How does a protein hold on to a surface crowded with negative charge? Carboxylates are comfortable in water, and a binder that covers them has to offer hydrogen bonds or opposite charges in return. That is the problem at this site on a TNase-like domain-containing protein from Devosia, where aspartates and glutamates line a helix and nearby loops, mixed with a few hydrophobic side chains and an arginine.

The target sequence: MRLLTGAAITALMTLSAAAQEPMRMCHPGERNGPEKHCVVDGDTIWFYGANLRLQDFDTPEPTAHNSKCPQGQTALEVELAAQASARLLELINTRPFTVEQYGVDTTGNRWEGTVRIDGVDVGDILIEEGLAREWPDGSLFWC

The starting binder, a 113-residue nanobody: DVQLVESGGGLVQPGGSLRLSCAASESILNNTRTAWYRQGPGEQRELVAVIRSFGITSYADSVKGRFTISRDNAKNMVYLLMSNLRPEDTAVYYCNRGPRAPWGQGTQVTVSS

This is the structural model for those sequences.
């Protein structure tokens, strides 16, 4: 099914994306809970209360103290961090997607997960668009 | 679970070439991340090369220009063509979908000076 309307009950798993609560950017200091449903940054989301680190890619950090750049955060890192977050949000809100939730990060109580946009790992899309790198050993090209 | 099986390792002289193969038991390699890793004696396993959707490839700096990762979707195979081999390329080579997936036995590459 190609239409995202509320009428098609039998094709409804593909309409599930259209019927799902839209994601937004997470607010700073927002409480955790089963209603939390938002994008933290380009590689981290909350999906109906589950904090998911999206596997096998890394996006730039929006703030300096989390930056992996050896000489400190660059202006390019800040710009690309914003673009990666916005792009992830746009893809989830405008295209069919799935979320795979697996593994538990015992140190942070985060799940490991994968988001697929039309069947394609969103990490592949972001890397191709210059908004992410291979994790953990990819180039920190935004430094 | 899908099994990835490594083969094609061996003993080779410095400057030589080898092609490693990564065979999947199912057609899951199409448009998915597959990577080659290696682990030398007493060392941590390190990422060597990655192939992703859209034919995106990436390489560790130590192998750029010498190694080529490729995929044959019809055969469910991922390859690592290693050229101009050096003694420091000696390692057990593994293919895997990611570092958290189960590891196979790997294939030994030995570059003997």
């Amino acid at each position: 099914m190609r239409l995202l309307t509320g009428a098609a009950i039998t094709a409804l798993m593909t309409l599930s994306a259209a019927a799902q609560e839209p994601m937004r950017m997470c607010h700073p200091g927002e409480r955790n809970g089963p209603e939390k449903h938002c994008v933290v940054d380009g590689d981290t989301i909350w999906f109906y209360g589950a904090n998911l680190r999206l596997q096998d890619f890394d996006t730039p950090e929006p703030t300096a103290h989390n930056s992996k750049c050896p000489q400190g955060q660059t202006a390019l890192e800040v710009e690309l961090a914003a673009q990666a977050s916005a792009r992830l949000l746009e893809l989830i809100n405008t295209r069919p997607f799935t979320v795979e939730q697996y593994g538990v990060d015992t140190t942070g109580n985060r799940w490991e997960g994968t988001v697929r946009i039309d069947g394609v790992d969103v990490g592949d899309i972001l890397i191709e668009e210059g908004l992410a790198r291979e994790w953990p050993d990819g180039s920190l090209f935004w430094c | 679970d899908v099994q990835l099986v490594e083969s094609g390792g061996g003993l080779v002289q410095p400057g030589g070439s080898l092609r490693l193969s990564c065979a999947a038991s199912e057609s899951i390699l199409n448009n998915t991340r597959t990577a080659w890793y290696r682990q030398g004696p007493g060392e941590q396993r390190e990422l060597v090369a990655v192939i992703r959707s859209f034919g995106i490839t990436s390489y560790a700096d130590s192998v750029k220009g010498r190694f080529t990762i490729s995929r044959d979707n019809a055969k469910n195979m991922v390859y690592l063509l290693m050229s101009n081999l050096r003694p420091e390329d000696t390692a057990v080579y593994y293919c895997n979908r990611g570092p958290r997936a189960p590891w196979g036995q790997g294939t030994q590459v030995t570059v003997s000076s």

Every complex here is a computer model, so the binding outcomes are predictions rather than measurements. Residues are numbered sequentially along each chain, without an antibody scheme.

At the start, the binder's Arg33 in CDR1 and Arg52 in CDR2 form salt bridges with the target's Glu134, and Arg52 also reaches Asp124 on the helix. The binder's Ser53, Phe54 and Ile56 lie along that helix, while Arg100 in CDR3 pairs with the target's Glu112. Each candidate modifies the best binder so far, called the working design.

If the binder undergoes T32D in CDR1, its complex with the target is predicted to form more readily. Thr32 has no lasting contact, whereas Asp32 forms a salt bridge with the target's Arg116. That arginine also sits near the binder's Arg97, so the new negative charge may ease a repulsion as well. T32D joins the working design.

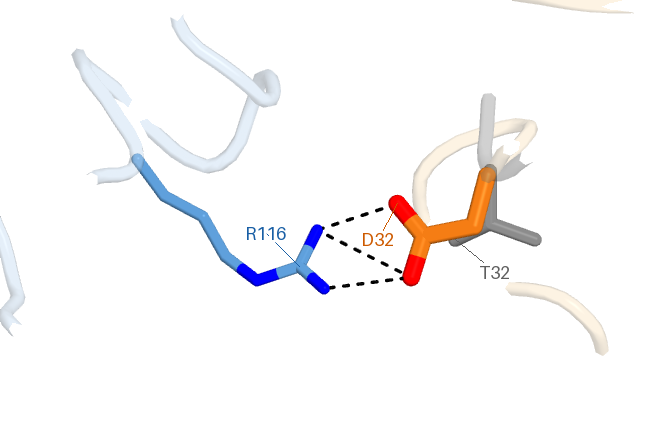
T32D and the target's Arg116, with the old binder laid onto the new pose; in the close-ups, old side chains are gray, new ones orange and target residues blue. Only one of the repeated predictions is pictured each time, with dashes for its possible hydrogen bonds; only those that persist from model to model count as bonds in the text.

Relative to the working design, I56F in CDR2 is predicted to bind worse. The binder's Ile56 rests against Ile127 and Glu128 on the target helix, but phenylalanine keeps only the Ile127 contact. A rigid ring seems to follow this surface less closely than a compact, branched side chain. Ile56 stays.

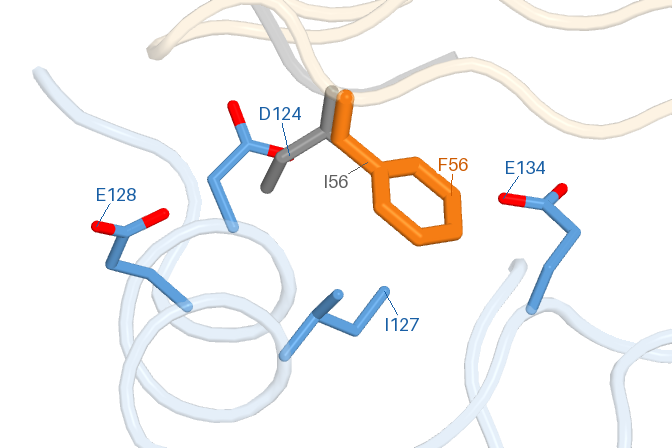
I56F with the target's Asp124, Ile127, Glu128 and Glu134.

The next change is S53T, also in CDR2, and the modeled hold on the target is much looser. Ser53 hydrogen-bonds to the target's Asp124 through both backbone and side chain. Threonine preserves those bonds and adds contact with Val120, so the contacts do not explain the drop. Its extra methyl group may crowd a close fit. Serine is kept.

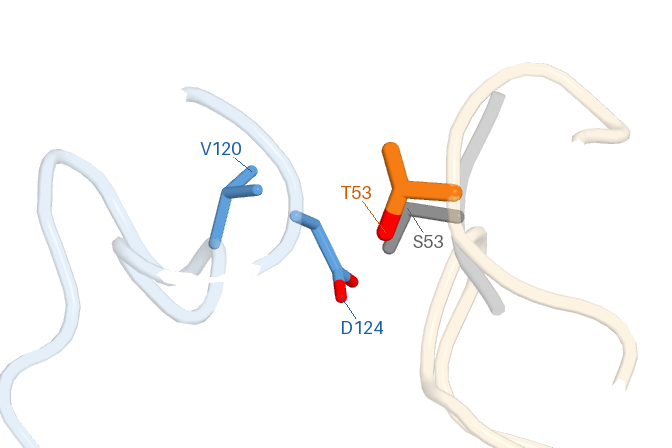
S53T with the target's Val120 and Asp124.

With F54K in CDR2, the complex is expected to form far less readily. In the working design, Phe54 lies across the target's Val120, Asp124, Ile125 and Glu128. With lysine, the model finds no reliable placement for the binder. Despite the acids nearby, a flexible, charged chain is probably a poor replacement for a ring on this partly hydrophobic patch. The candidate is dropped.

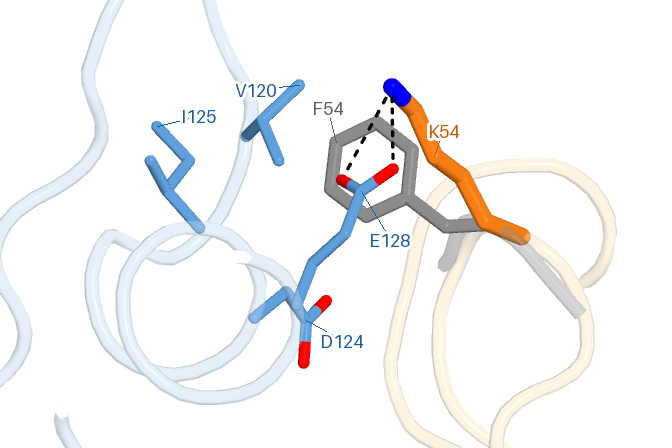
F54K with the target's Val120, Asp124, Ile125 and Glu128.

Against the same working design, F54L is predicted to bind much worse. Leucine still touches the target's Asp124 and Glu128 but loses Val120 and Ile125, and the binder's Ser53 no longer nestles against Asp124. Hydrophobicity alone appears insufficient, and Phe54 remains.

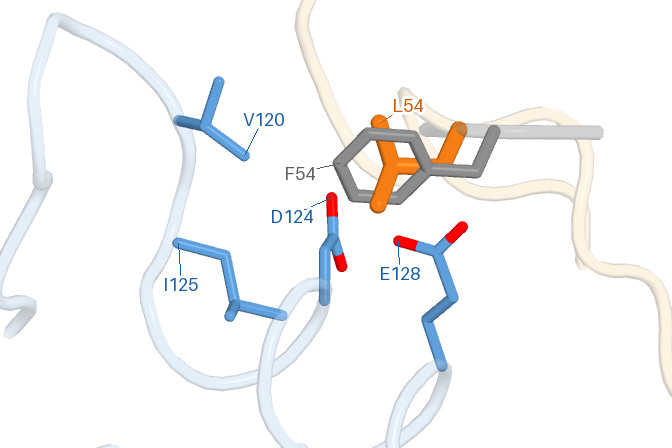
F54L with the target's Val120, Asp124, Ile125 and Glu128.

Change the same residue by F54Y, and the computed grip is far looser. Tyrosine retains the target's Val120 and Glu128 but gives up Asp124 and Ile125. It differs from phenylalanine only by a hydroxyl, which may leave the ring too long or too polar at its tip to sit as before. This candidate is set aside.

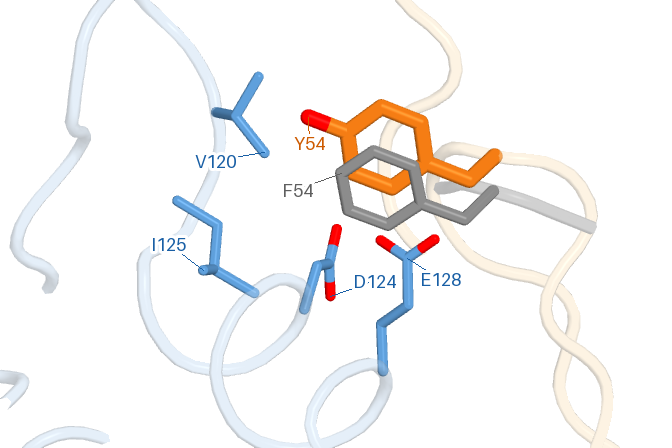
F54Y with the target's Val120, Asp124, Ile125 and Glu128.

If the binder takes R33N and R52S together, the complex is predicted to form much less readily. Both arginines lie against the target and pair with Glu134. Arg33 touches Asp56, while Arg52 bonds to the Asp56 backbone, bridges to Asp124 and leans on Ile127. With short, neutral replacements, no dependable binding mode emerges. Losing that network is the likely cause, though the blame cannot be divided. Both arginines stay.

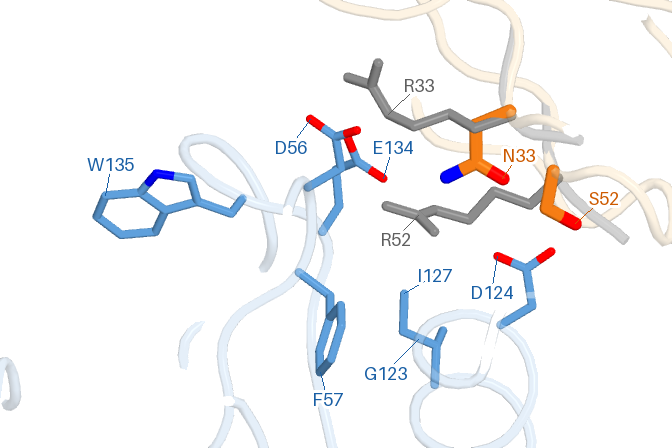
R33N and R52S laid onto the earlier design's pose, with the target's Asp56, Phe57, Gly123, Asp124, Ile127, Glu134 and Trp135.

Compared with the working design, S58H in CDR2 is predicted to bind far better. Ser58 only grazes the target's Glu134. Histidine settles against Glu134 and Asp137 and hydrogen-bonds to the latter. Its ring apparently spans a gap that serine cannot, bringing a polar nitrogen to this acidic loop. S58H is carried forward alongside T32D.

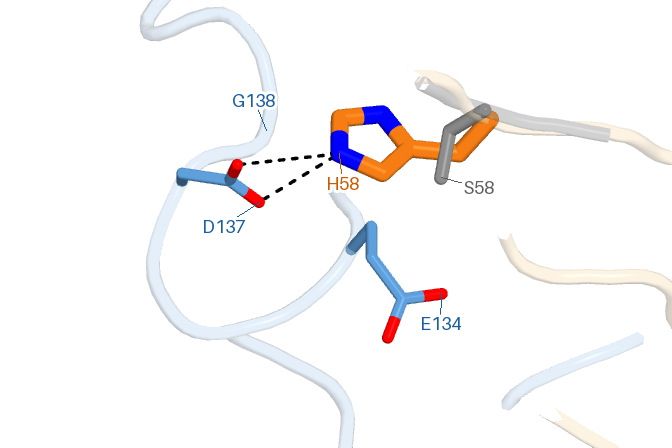
S58H with the target's Glu134, Asp137 and Gly138.

Next come R33K and V50E, and the predicted hold is much looser. The binder's Arg33 and its CDR2 residue Val50 both meet the target's Glu134, but the new complex is too uncertain to assign contacts. Lysine keeps the charge without arginine's broad hydrogen-bonding group, and glutamate would put one acid beside another. Either could be responsible, and neither is kept.

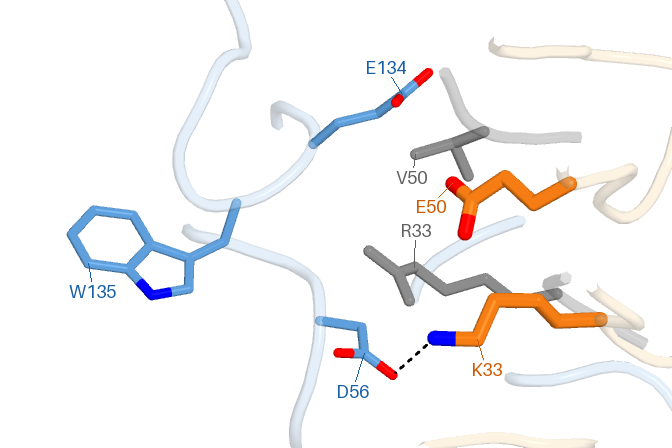
R33K and V50E with the target's Asp56, Glu134 and Trp135.

With T57I in CDR2, the complex should form about as readily, according to the model. Neither threonine nor isoleucine makes a persistent target contact. Elsewhere, the binder's Arg100 picks up the target's Tyr102, without apparent benefit. The working design keeps Thr57.

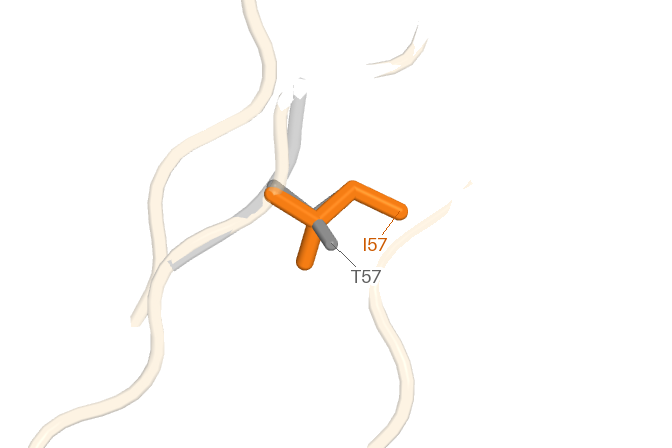
T57I, with no target residue close enough to draw.

Relative to the working design, V50I with R100S is expected to bind far worse. Ile50 touches the target's Glu134 as valine does, while Ser100 loses the salt bridge to Glu112 and only brushes it. The binder's Arg52 sits closer against Glu134, and its Ile56 loses contact with Asp124. The missing salt bridge, crowding from isoleucine, or both could account for the result. The pair is discarded.

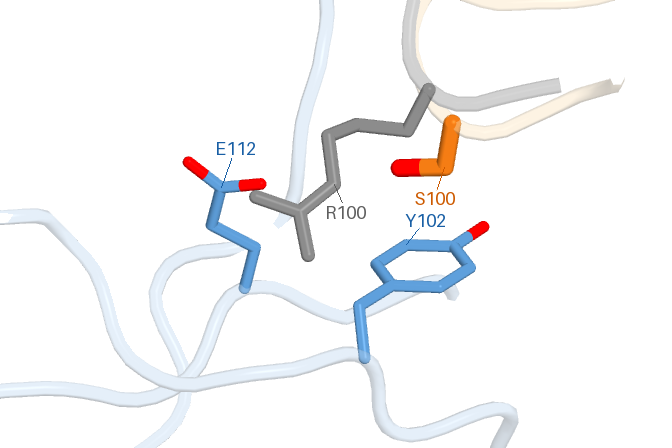
R100S with the target's Tyr102 and Glu112, the old binder laid onto the new pose.

The change is now G98S with R100N, both in CDR3, and the modeled hold is tighter. Gly98 hardly reaches the target's Asp56, whereas Ser98 hydrogen-bonds to Gln55 and Asp56. Asn100 trades the Glu112 salt bridge for hydrogen bonds to Gln55 and Glu112. A positive charge at 100 thus seems dispensable when neutral polar groups engage these residues, although neither substitution can be credited alone. Both enter the working design.

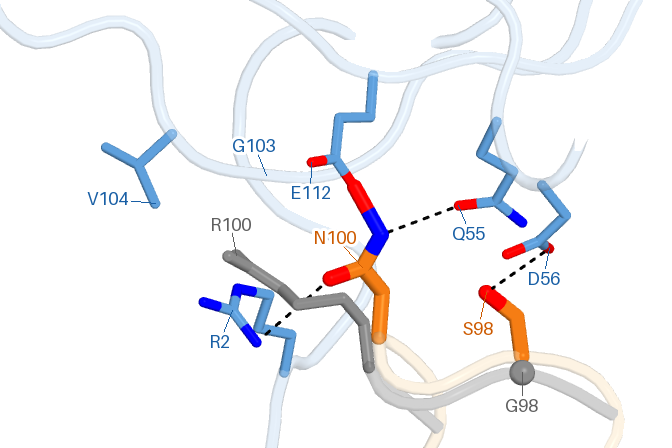
G98S and R100N with the target's Arg2, Gln55, Asp56, Gly103, Val104 and Glu112.

If the binder undergoes N31D in CDR1, the complex is predicted to form about as readily. Asparagine and aspartate both make only glancing contact with the target's Asp124, perhaps too little for the added charge to matter. Asn31 stays.

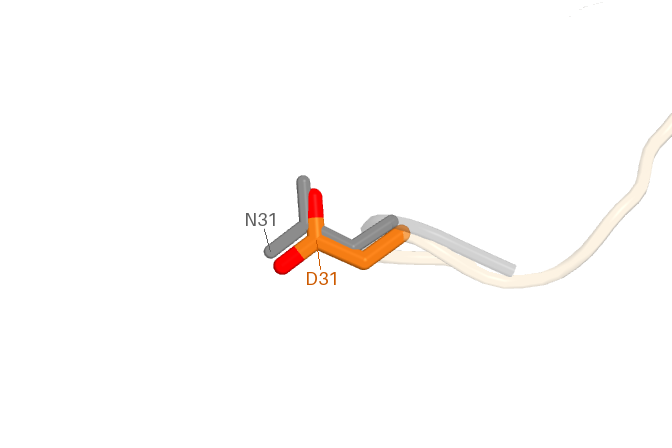
N31D, with no target residue close enough to draw.

Set beside the working design, R52F with P99T is predicted to bind much worse. Phenylalanine cannot supply Arg52's salt bridges to the target's Asp124 and Glu134, or its hydrogen bond to Asp56. Pro99 in CDR3 merely skims Asp56, but replacing it could loosen the loop. The model cannot place this binder with confidence. The arginine is the likelier explanation, though it is not isolated, and both original residues remain.

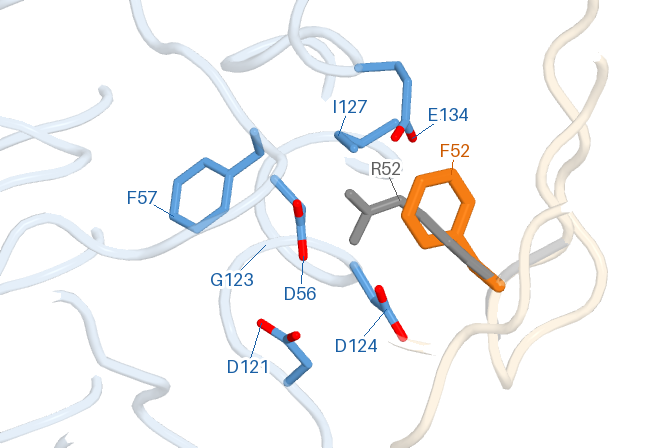
R52F laid onto the earlier design's pose, with the target's Asp56, Phe57, Asp121, Gly123, Asp124, Ile127 and Glu134.

Make the substitutions F54H and A101F, and the computed hold is about the same. His54 exchanges phenylalanine's broad contact with the helix for a hydrogen bond to the target's Glu128. The binder's Ser53 lies less closely against Asp124, and its Ile56 loses Ile127. In CDR3, Phe101 meets the target's Tyr102, where alanine has no stable contact. Gains may offset losses, so histidine alone cannot be assumed to match phenylalanine. The working design is unchanged.

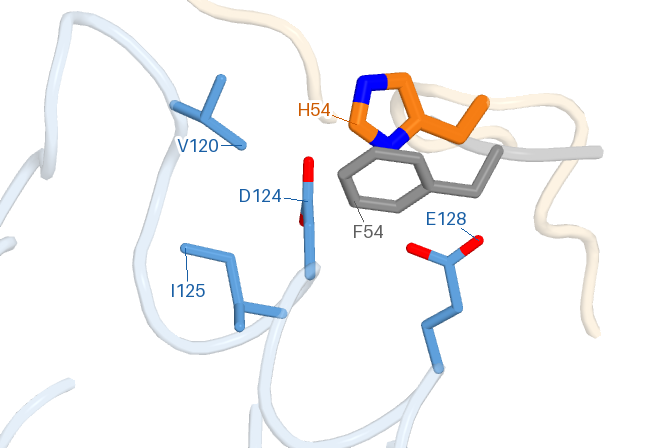
F54H with the target's Val120, Asp124, Ile125 and Glu128.

The best design overall carries T32D, S58H, G98S and R100N. Its interface is modeled with confidence, and it is predicted to bind far better than the starting nanobody.

Its sequence: DVQLVESGGGLVQPGGSLRLSCAASESILNNDRTAWYRQGPGEQRELVAVIRSFGITHYADSVKGRFTISRDNAKNMVYLLMSNLRPEDTAVYYCNRSPNAPWGQGTQVTVSS

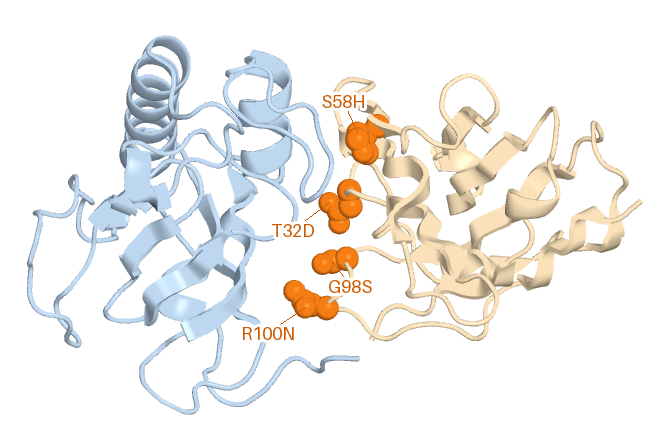
The whole final complex, with the target pale blue, the binder pale orange and side chains that differ from the start as orange spheres.

For this target, the predictions favor a positively charged center, with binder arginines at 33 and 52 engaging the target's Asp56, Asp124 and Glu134, and a small valine at 50 beside them. These positions change only in pairs, so their individual importance is inferred. Along the target helix, the models prefer close-fitting shapes: a small hydroxyl at binder position 53, phenylalanine at 54 and branched isoleucine at 56.

Around that center, the predicted gains come from giving barely used positions a polar partner. Aspartate at 32 meets the target's Arg116, histidine at 58 reaches Asp137, and serine at 98, together with asparagine in place of arginine at 100, bonds to Gln55, Asp56 and Glu112. The predictions argue against removing the central arginines, adding bulk at 53 or 56, or putting lysine, leucine or tyrosine at 54, and they suggest caution with an acid facing Glu134. The changes at 31 and 57, which scarcely meet the target, make little predicted difference.